User: The target is a glutaredoxin from Alphaproteobacteria.

Target sequence: MAKVEIYTGMMCGFCSRALRLLDSKNVQYEQIDVSLSSELRAQMRSRAGGKTSVPQIFIDGDHIGGCRELYALETAGHLDGLLAA

Starting nanobody, numbered sequentially along the chain: QVQLQESGGGLVQPGSSLRLSCAASGFPFELRNMHWVRQAPGKGPEWVSSINGISGTKNYATSVKGRFSISRDNPSKTLYLQMNSLRPEDSAVYYCARLEYVDFETGEFESEYRGQGTQVTVSS

Reply: Every structure here, and every call on whether a mutation strengthens, weakens or preserves binding, is computed rather than measured.

User: What is the verdict on F104N with E105H, in the binder's CDR3?

Reply: Strongly detrimental, by prediction. In the starting design, Phe104 lies against the target's Arg47 and Gly49 and shares a backbone hydrogen bond with its Ser46. Binder Glu105 also hydrogen-bonds to that serine and forms a salt bridge with target Arg45. The mutant has no reliable bound model. Losing the ring or the negative charge could be responsible, and the starting design remains the incumbent.

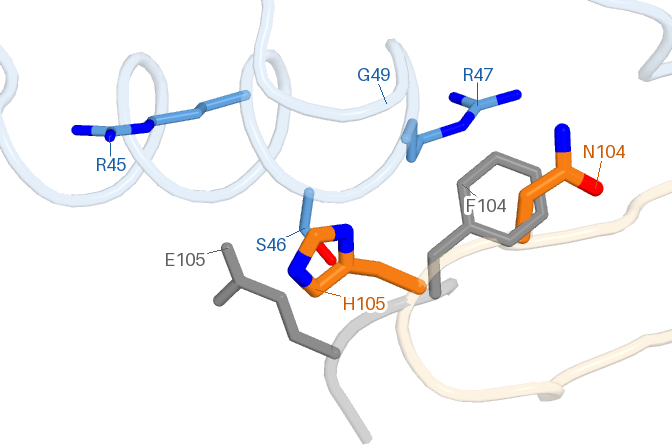
F104N and E105H are shown with target Arg45, Ser46, Arg47 and Gly49, with old side chains gray, new ones orange and target residues blue. Here and below, any dashes link polar atoms that lie close in one sampled model; the text counts only contacts that most of the models share.

User: What does D103L do to affinity for the target?

Reply: It sharply reduces predicted affinity. Asp103 in CDR3 only grazes target Ser46, yet with leucine the binder cannot be placed with confidence. So light a contact does not explain so large a loss.

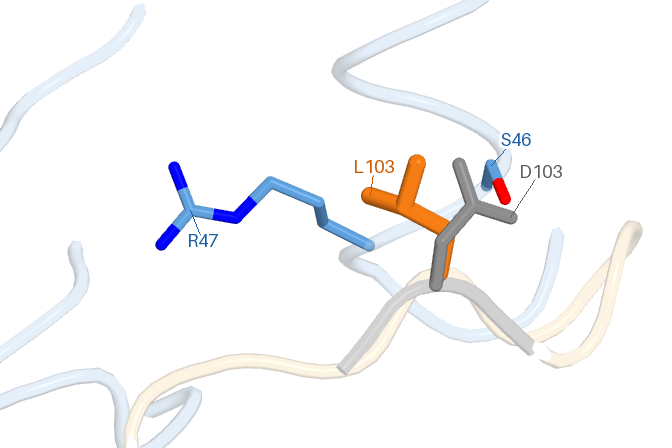
D103L is shown beside target Ser46 and Arg47.

User: Would Y101L with V102W compromise the binder's hold?

Reply: Yes, the predicted hold is far weaker. In CDR3, Tyr101 rests against target Arg47 and Val102 just brushes it. No dependable complex emerges for the mutant. Leucine may be a poor substitute for a flat ring against arginine, or tryptophan may be too bulky.

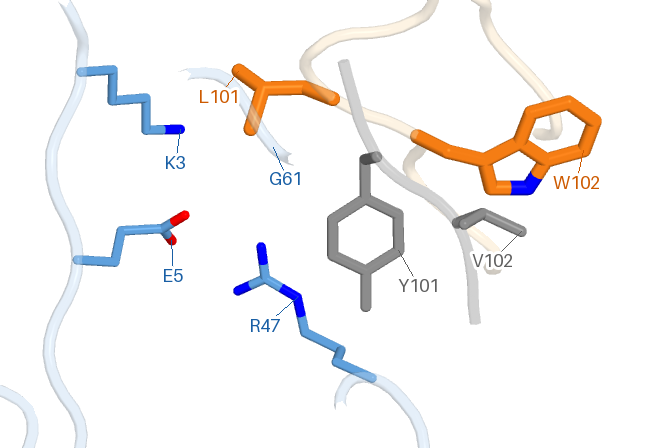
Y101L and V102W are overlaid on the incumbent's pose, near target Lys3, Glu5, Arg47 and Gly61.

User: Verdict on R32Q with Y101D?

Reply: Computed to be very detrimental, with no trustworthy pose. Arg32 in CDR1 forms a salt bridge with target Asp62, which neutral glutamine cannot reproduce, and aspartate removes the binder ring that meets target Arg47. Either loss could matter.

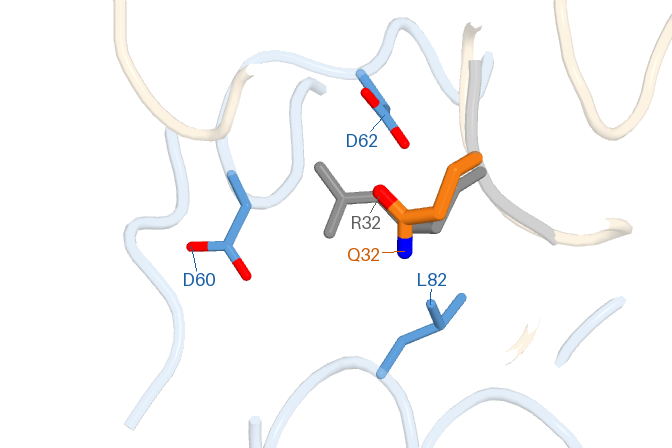
R32Q is overlaid on the incumbent's pose, with target Asp60, Asp62 and Leu82.

User: What do R32K and N33Y together do to affinity?

Reply: They greatly reduce it in the prediction. Both CDR1 residues engage target Asp62, Arg32 through its charge and Asn33 through close contact and a backbone hydrogen bond. The mutant's placement is uncertain. Lysine keeps the charge, so the cause may be its different geometry, the bulk of tyrosine, or both.

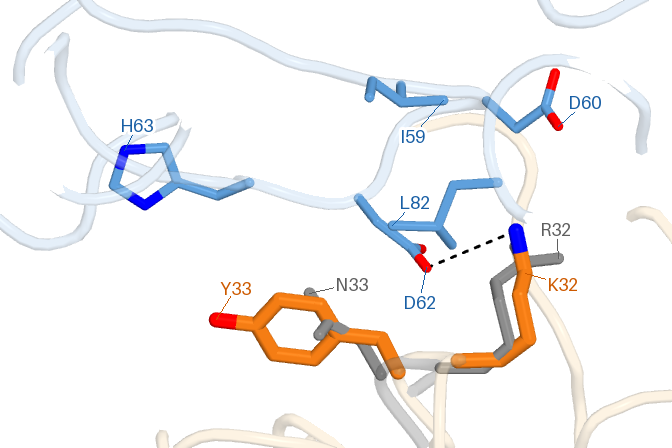
R32K and N33Y are shown with target Ile59, Asp60, Asp62, His63 and Leu82.

User: Would L31H loosen the hold?

Reply: Yes, it is expected to loosen it severely. Leu31 in CDR1 nestles against His78 and Leu82 on a target helix, and the histidine mutant finds no convincing binding mode. That patch probably prefers a nonpolar partner to a polar ring.

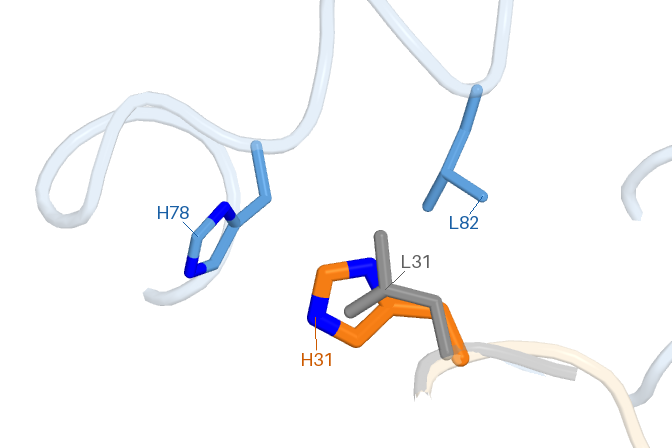
L31H is shown with target His78 and Leu82.

User: Verdict on T57E?

Reply: Beneficial, by prediction. Thr57 in CDR2 has no lasting contact with the target, whereas the longer, negatively charged glutamate forms a salt bridge with target Lys51. That added pairing likely explains the gain, and this mutant becomes the incumbent.

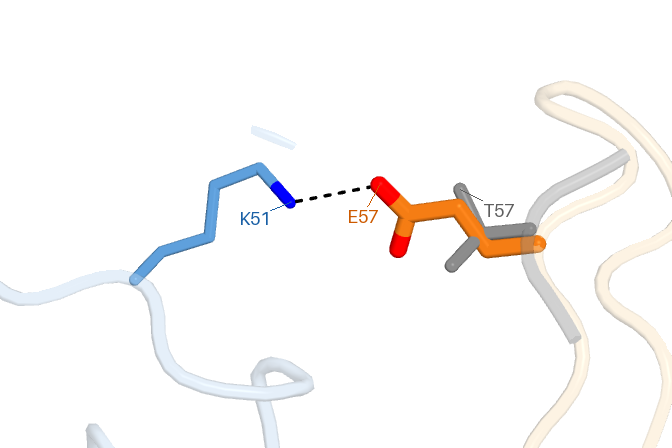
T57E is shown with target Lys51.

User: What does F104Y do to affinity?

Reply: It leaves predicted affinity about the same. Tyrosine keeps the backbone hydrogen bond to target Ser46 and the contacts with target Arg47 and Gly49, so its hydroxyl seems to add little. Elsewhere, binder Arg32 loses a hydrogen bond to the backbone of target Asp60. The incumbent keeps Phe104.

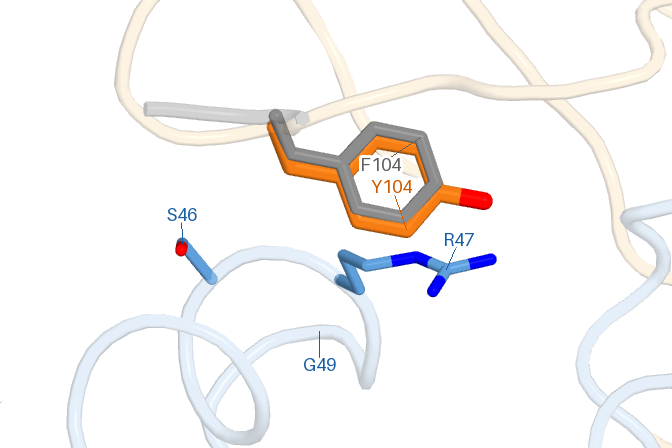
F104Y is shown with target Ser46, Arg47 and Gly49.

User: Would E30F with E100L compromise the hold?

Reply: Unlikely; the modelled hold tightens. Glu30 in CDR1 has no stable partner, but phenylalanine there settles against target His78. Binder position 100 only skims target Asp60 and Gly61, before and after, though leucine may ease repulsion from the aspartate. Either change could supply the gain, which comes even as binder Arg32 loses its bond to the Asp60 backbone. Both mutations join T57E in the incumbent.

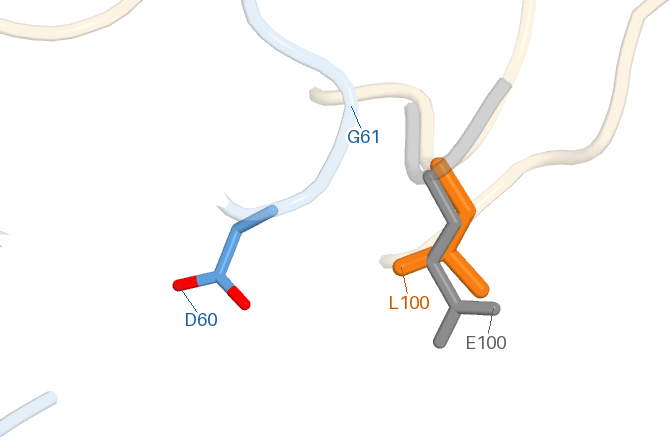
E100L is shown with target Asp60 and Gly61.

User: Verdict on F104Y in this new background?

Reply: Neutral again, as computed. Either ring lies against target Arg47 and Gly49, and the bond to target Ser46 runs through the backbone, which both residues share. The incumbent stands.

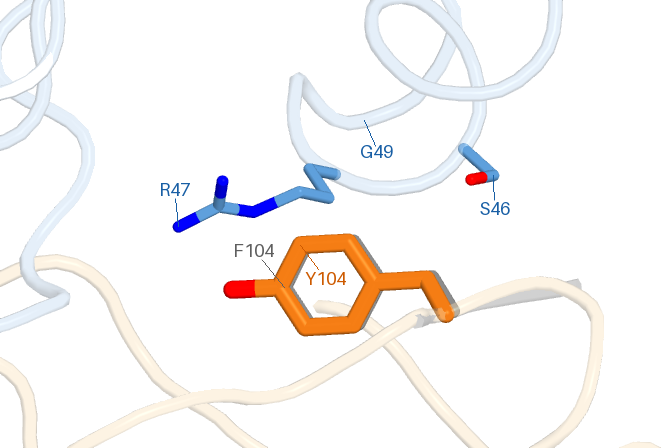
F104Y appears beside target Ser46, Arg47 and Gly49.

User: What does Y101S do to affinity?

Reply: It lowers predicted affinity by a wide margin. Binder Tyr101 leans on target Arg47, while serine makes no persistent contact. Both carry a hydroxyl, so the ring's reach and broad surface are probably what count.

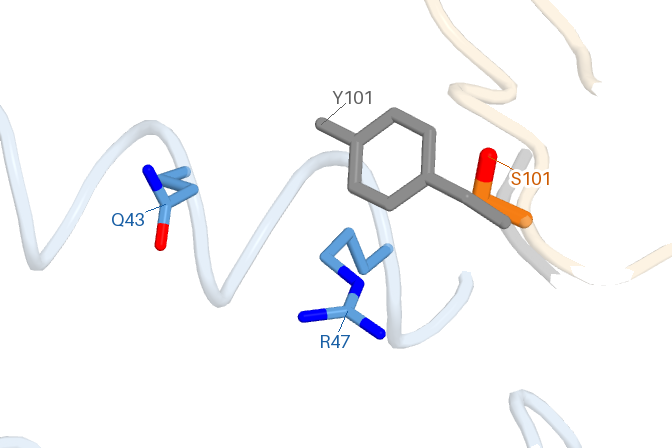
Y101S is shown with target Gln43 and Arg47.

User: Would I54V with S55T weaken the hold?

Reply: Yes, it is predicted to weaken. In CDR2, valine at 54 still touches target Leu73 as isoleucine does, and neither serine nor threonine at 55 steadily engages the target. The contacts offer no clear cause.

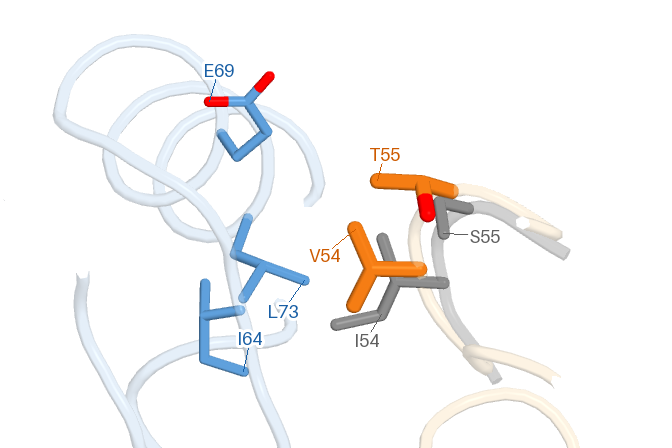
I54V and S55T are shown with target Ile64, Glu69 and Leu73.

User: Verdict on S55T alone?

Reply: Detrimental in the prediction, so it could account for the previous result. Binder position 55 still has no regular target contact. Threonine's extra methyl group might disturb the shape of CDR2, but that is conjecture. Ser55 stays.

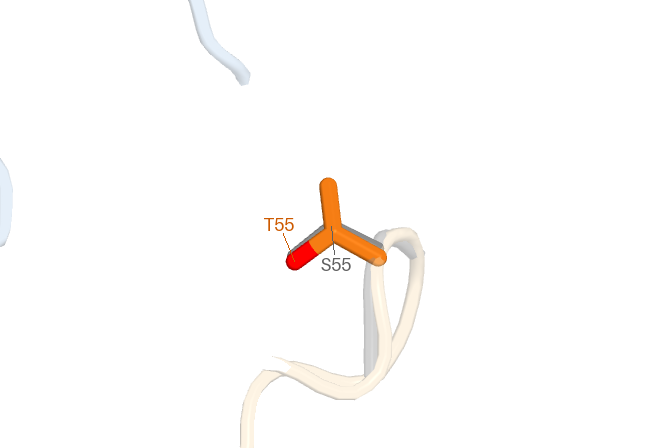
S55T is shown with no target residue near enough to draw.

User: What does Y101L alone do to affinity?

Reply: It reduces computed affinity, though less drastically than serine does. Leucine preserves the contact with target Arg47, which suggests that nonpolar bulk does part of the job. An aromatic face, able to stack with arginine's flat, charged end, may do it better.

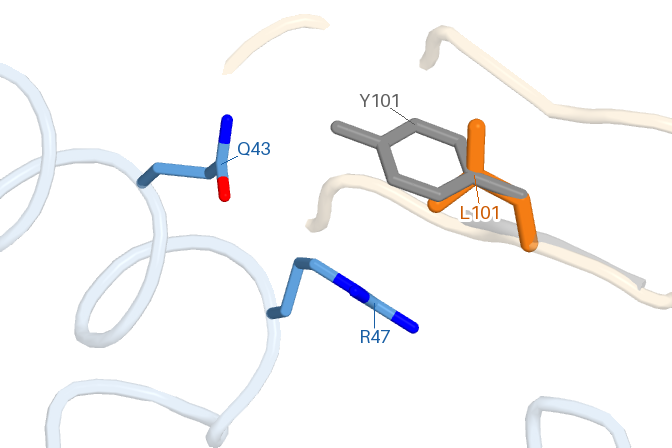
Y101L is shown with target Gln43 and Arg47.

User: Would D103L compromise the hold of the present incumbent?

Reply: Yes, badly, according to the model. In this background binder Asp103 hydrogen-bonds to target Ser46. Leucine's side chain cannot, and it only brushes target Ser46 and Arg47. Binder Tyr101 also loses its contact with that arginine, so the aspartate may help position CDR3. That could also explain the earlier D103L result.

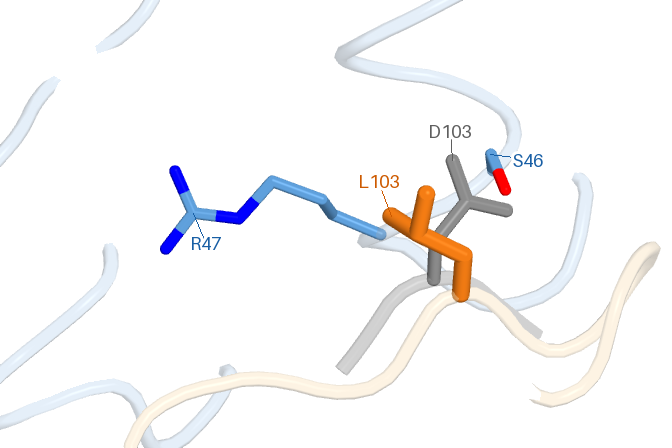
D103L appears with target Ser46 and Arg47.

User: Verdict on F104Y with E108D?

Reply: Predicted to be neutral. Tyrosine again reproduces phenylalanine's contacts with target Ser46, Arg47 and Gly49. Binder position 108 keeps its charge and has no consistent target partner at either length. Neither mutation is carried forward.

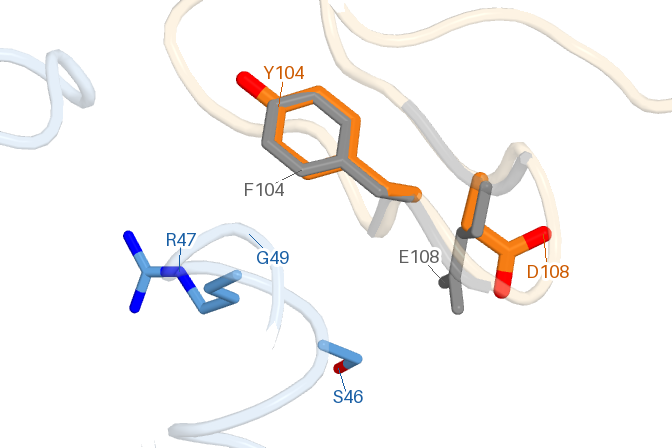
F104Y and E108D are shown with target Ser46, Arg47 and Gly49.

User: What does the reversal E57T do to affinity?

Reply: It reduces predicted affinity. The salt bridge to target Lys51 disappears, and target Ser46 trades its hydrogen bond with binder Asp103 for one with binder Glu105. This supports the value of an acid near that lysine, and Glu57 stays.

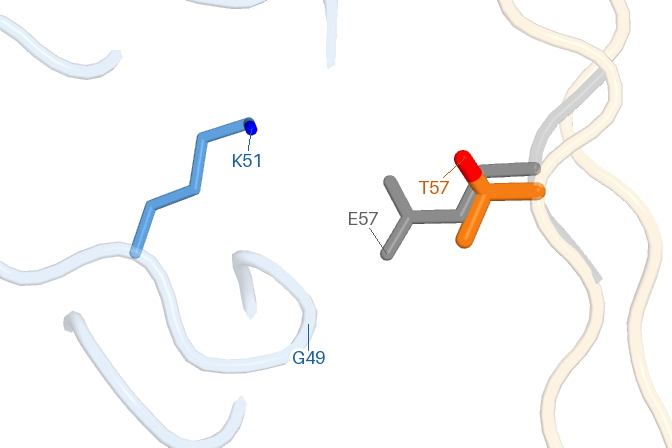
E57T is shown with target Gly49 and Lys51.

User: Would G53A with I54V compromise the hold?

Reply: Unlikely; the hold is expected to tighten. Binder Ile54 rests on target Leu73, whereas Val54 here meets target Glu69. Binder position 53 makes no sustained contact either way, but alanine is less flexible than glycine and may steady or shift the loop. Valine does not change partners when paired with S55T, so context seems to matter, and neither mutation can be credited alone. Both enter the incumbent.

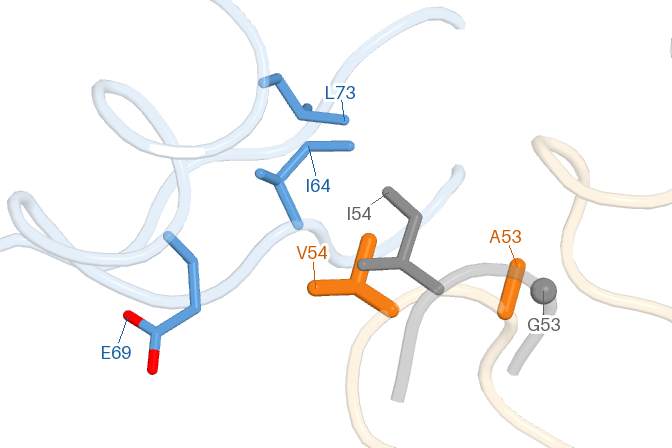
G53A and I54V are shown with target Ile64, Glu69 and Leu73.

User: Verdict on R32H with E105D?

Reply: Highly detrimental, as modelled. Binder Arg32's salt bridge to target Asp62 is lost, with histidine only glancing off that residue and target Leu82. Binder Asp105, like glutamate, pairs with target Arg45 and touches target Ser46. New contacts from binder Val54 to target Leu73 and from binder Phe104 to target Ala48 do not make up the loss. The missing bridge is the likelier cause, although R32H is not tested alone.

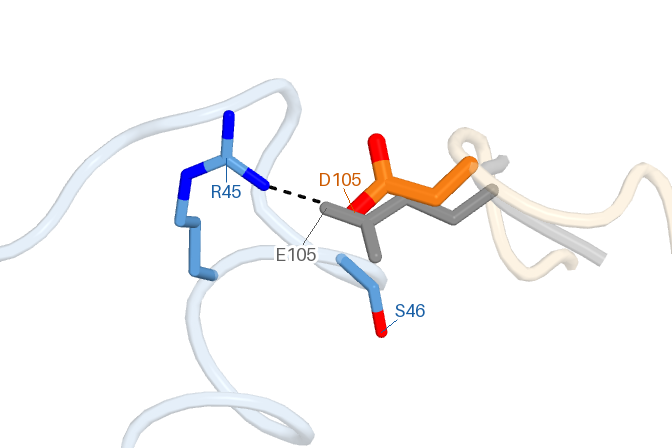
E105D is shown with target Arg45 and Ser46.

User: Which design comes out best overall?

Reply: The incumbent carrying E30F, G53A, I54V, T57E and E100L. It is predicted to bind far better than the starting design, and its interface is modelled with confidence.

Final sequence: QVQLQESGGGLVQPGSSLRLSCAASGFPFFLRNMHWVRQAPGKGPEWVSSINAVSGEKNYATSVKGRFSISRDNPSKTLYLQMNSLRPEDSAVYYCARLLYVDFETGEFESEYRGQGTQVTVSS

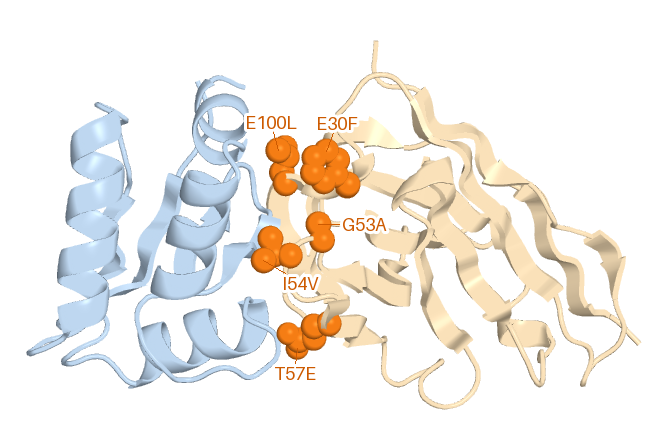
The whole final complex is shown with the target pale blue, the binder pale orange and the side chains that differ from the start as orange spheres.

User: What does this target want from a binder?

Reply: The predictions favor matching its charges, with binder Arg32 against target Asp62, binder Glu57 against target Lys51, and an acid at binder position 105 against target Arg45. Glu57 has the cleanest support, since it is changed alone in both directions.

Along the target's stretch from Ser46 to Gly49, they favor a CDR3 with tyrosine at 101, aspartate at 103 and either phenylalanine or tyrosine at 104. At the target's His78 and Leu82 patch, they favor nonpolar Leu31 in CDR1. The binder's Phe30 and Leu100 are favored as a pair, as are its Ala53 and Val54. The best design also retains hydrogen bonds from binder Asn33 and Asn52 to target Asp62 and His63, though their separate worth is untested.

In the binder, the predictions argue against histidine at 31, threonine at 55, smaller nonaromatic residues at 101 and leucine at 103. Every paired change that replaces Arg32 or removes the ring at 104 also fares much worse, so both features are best kept.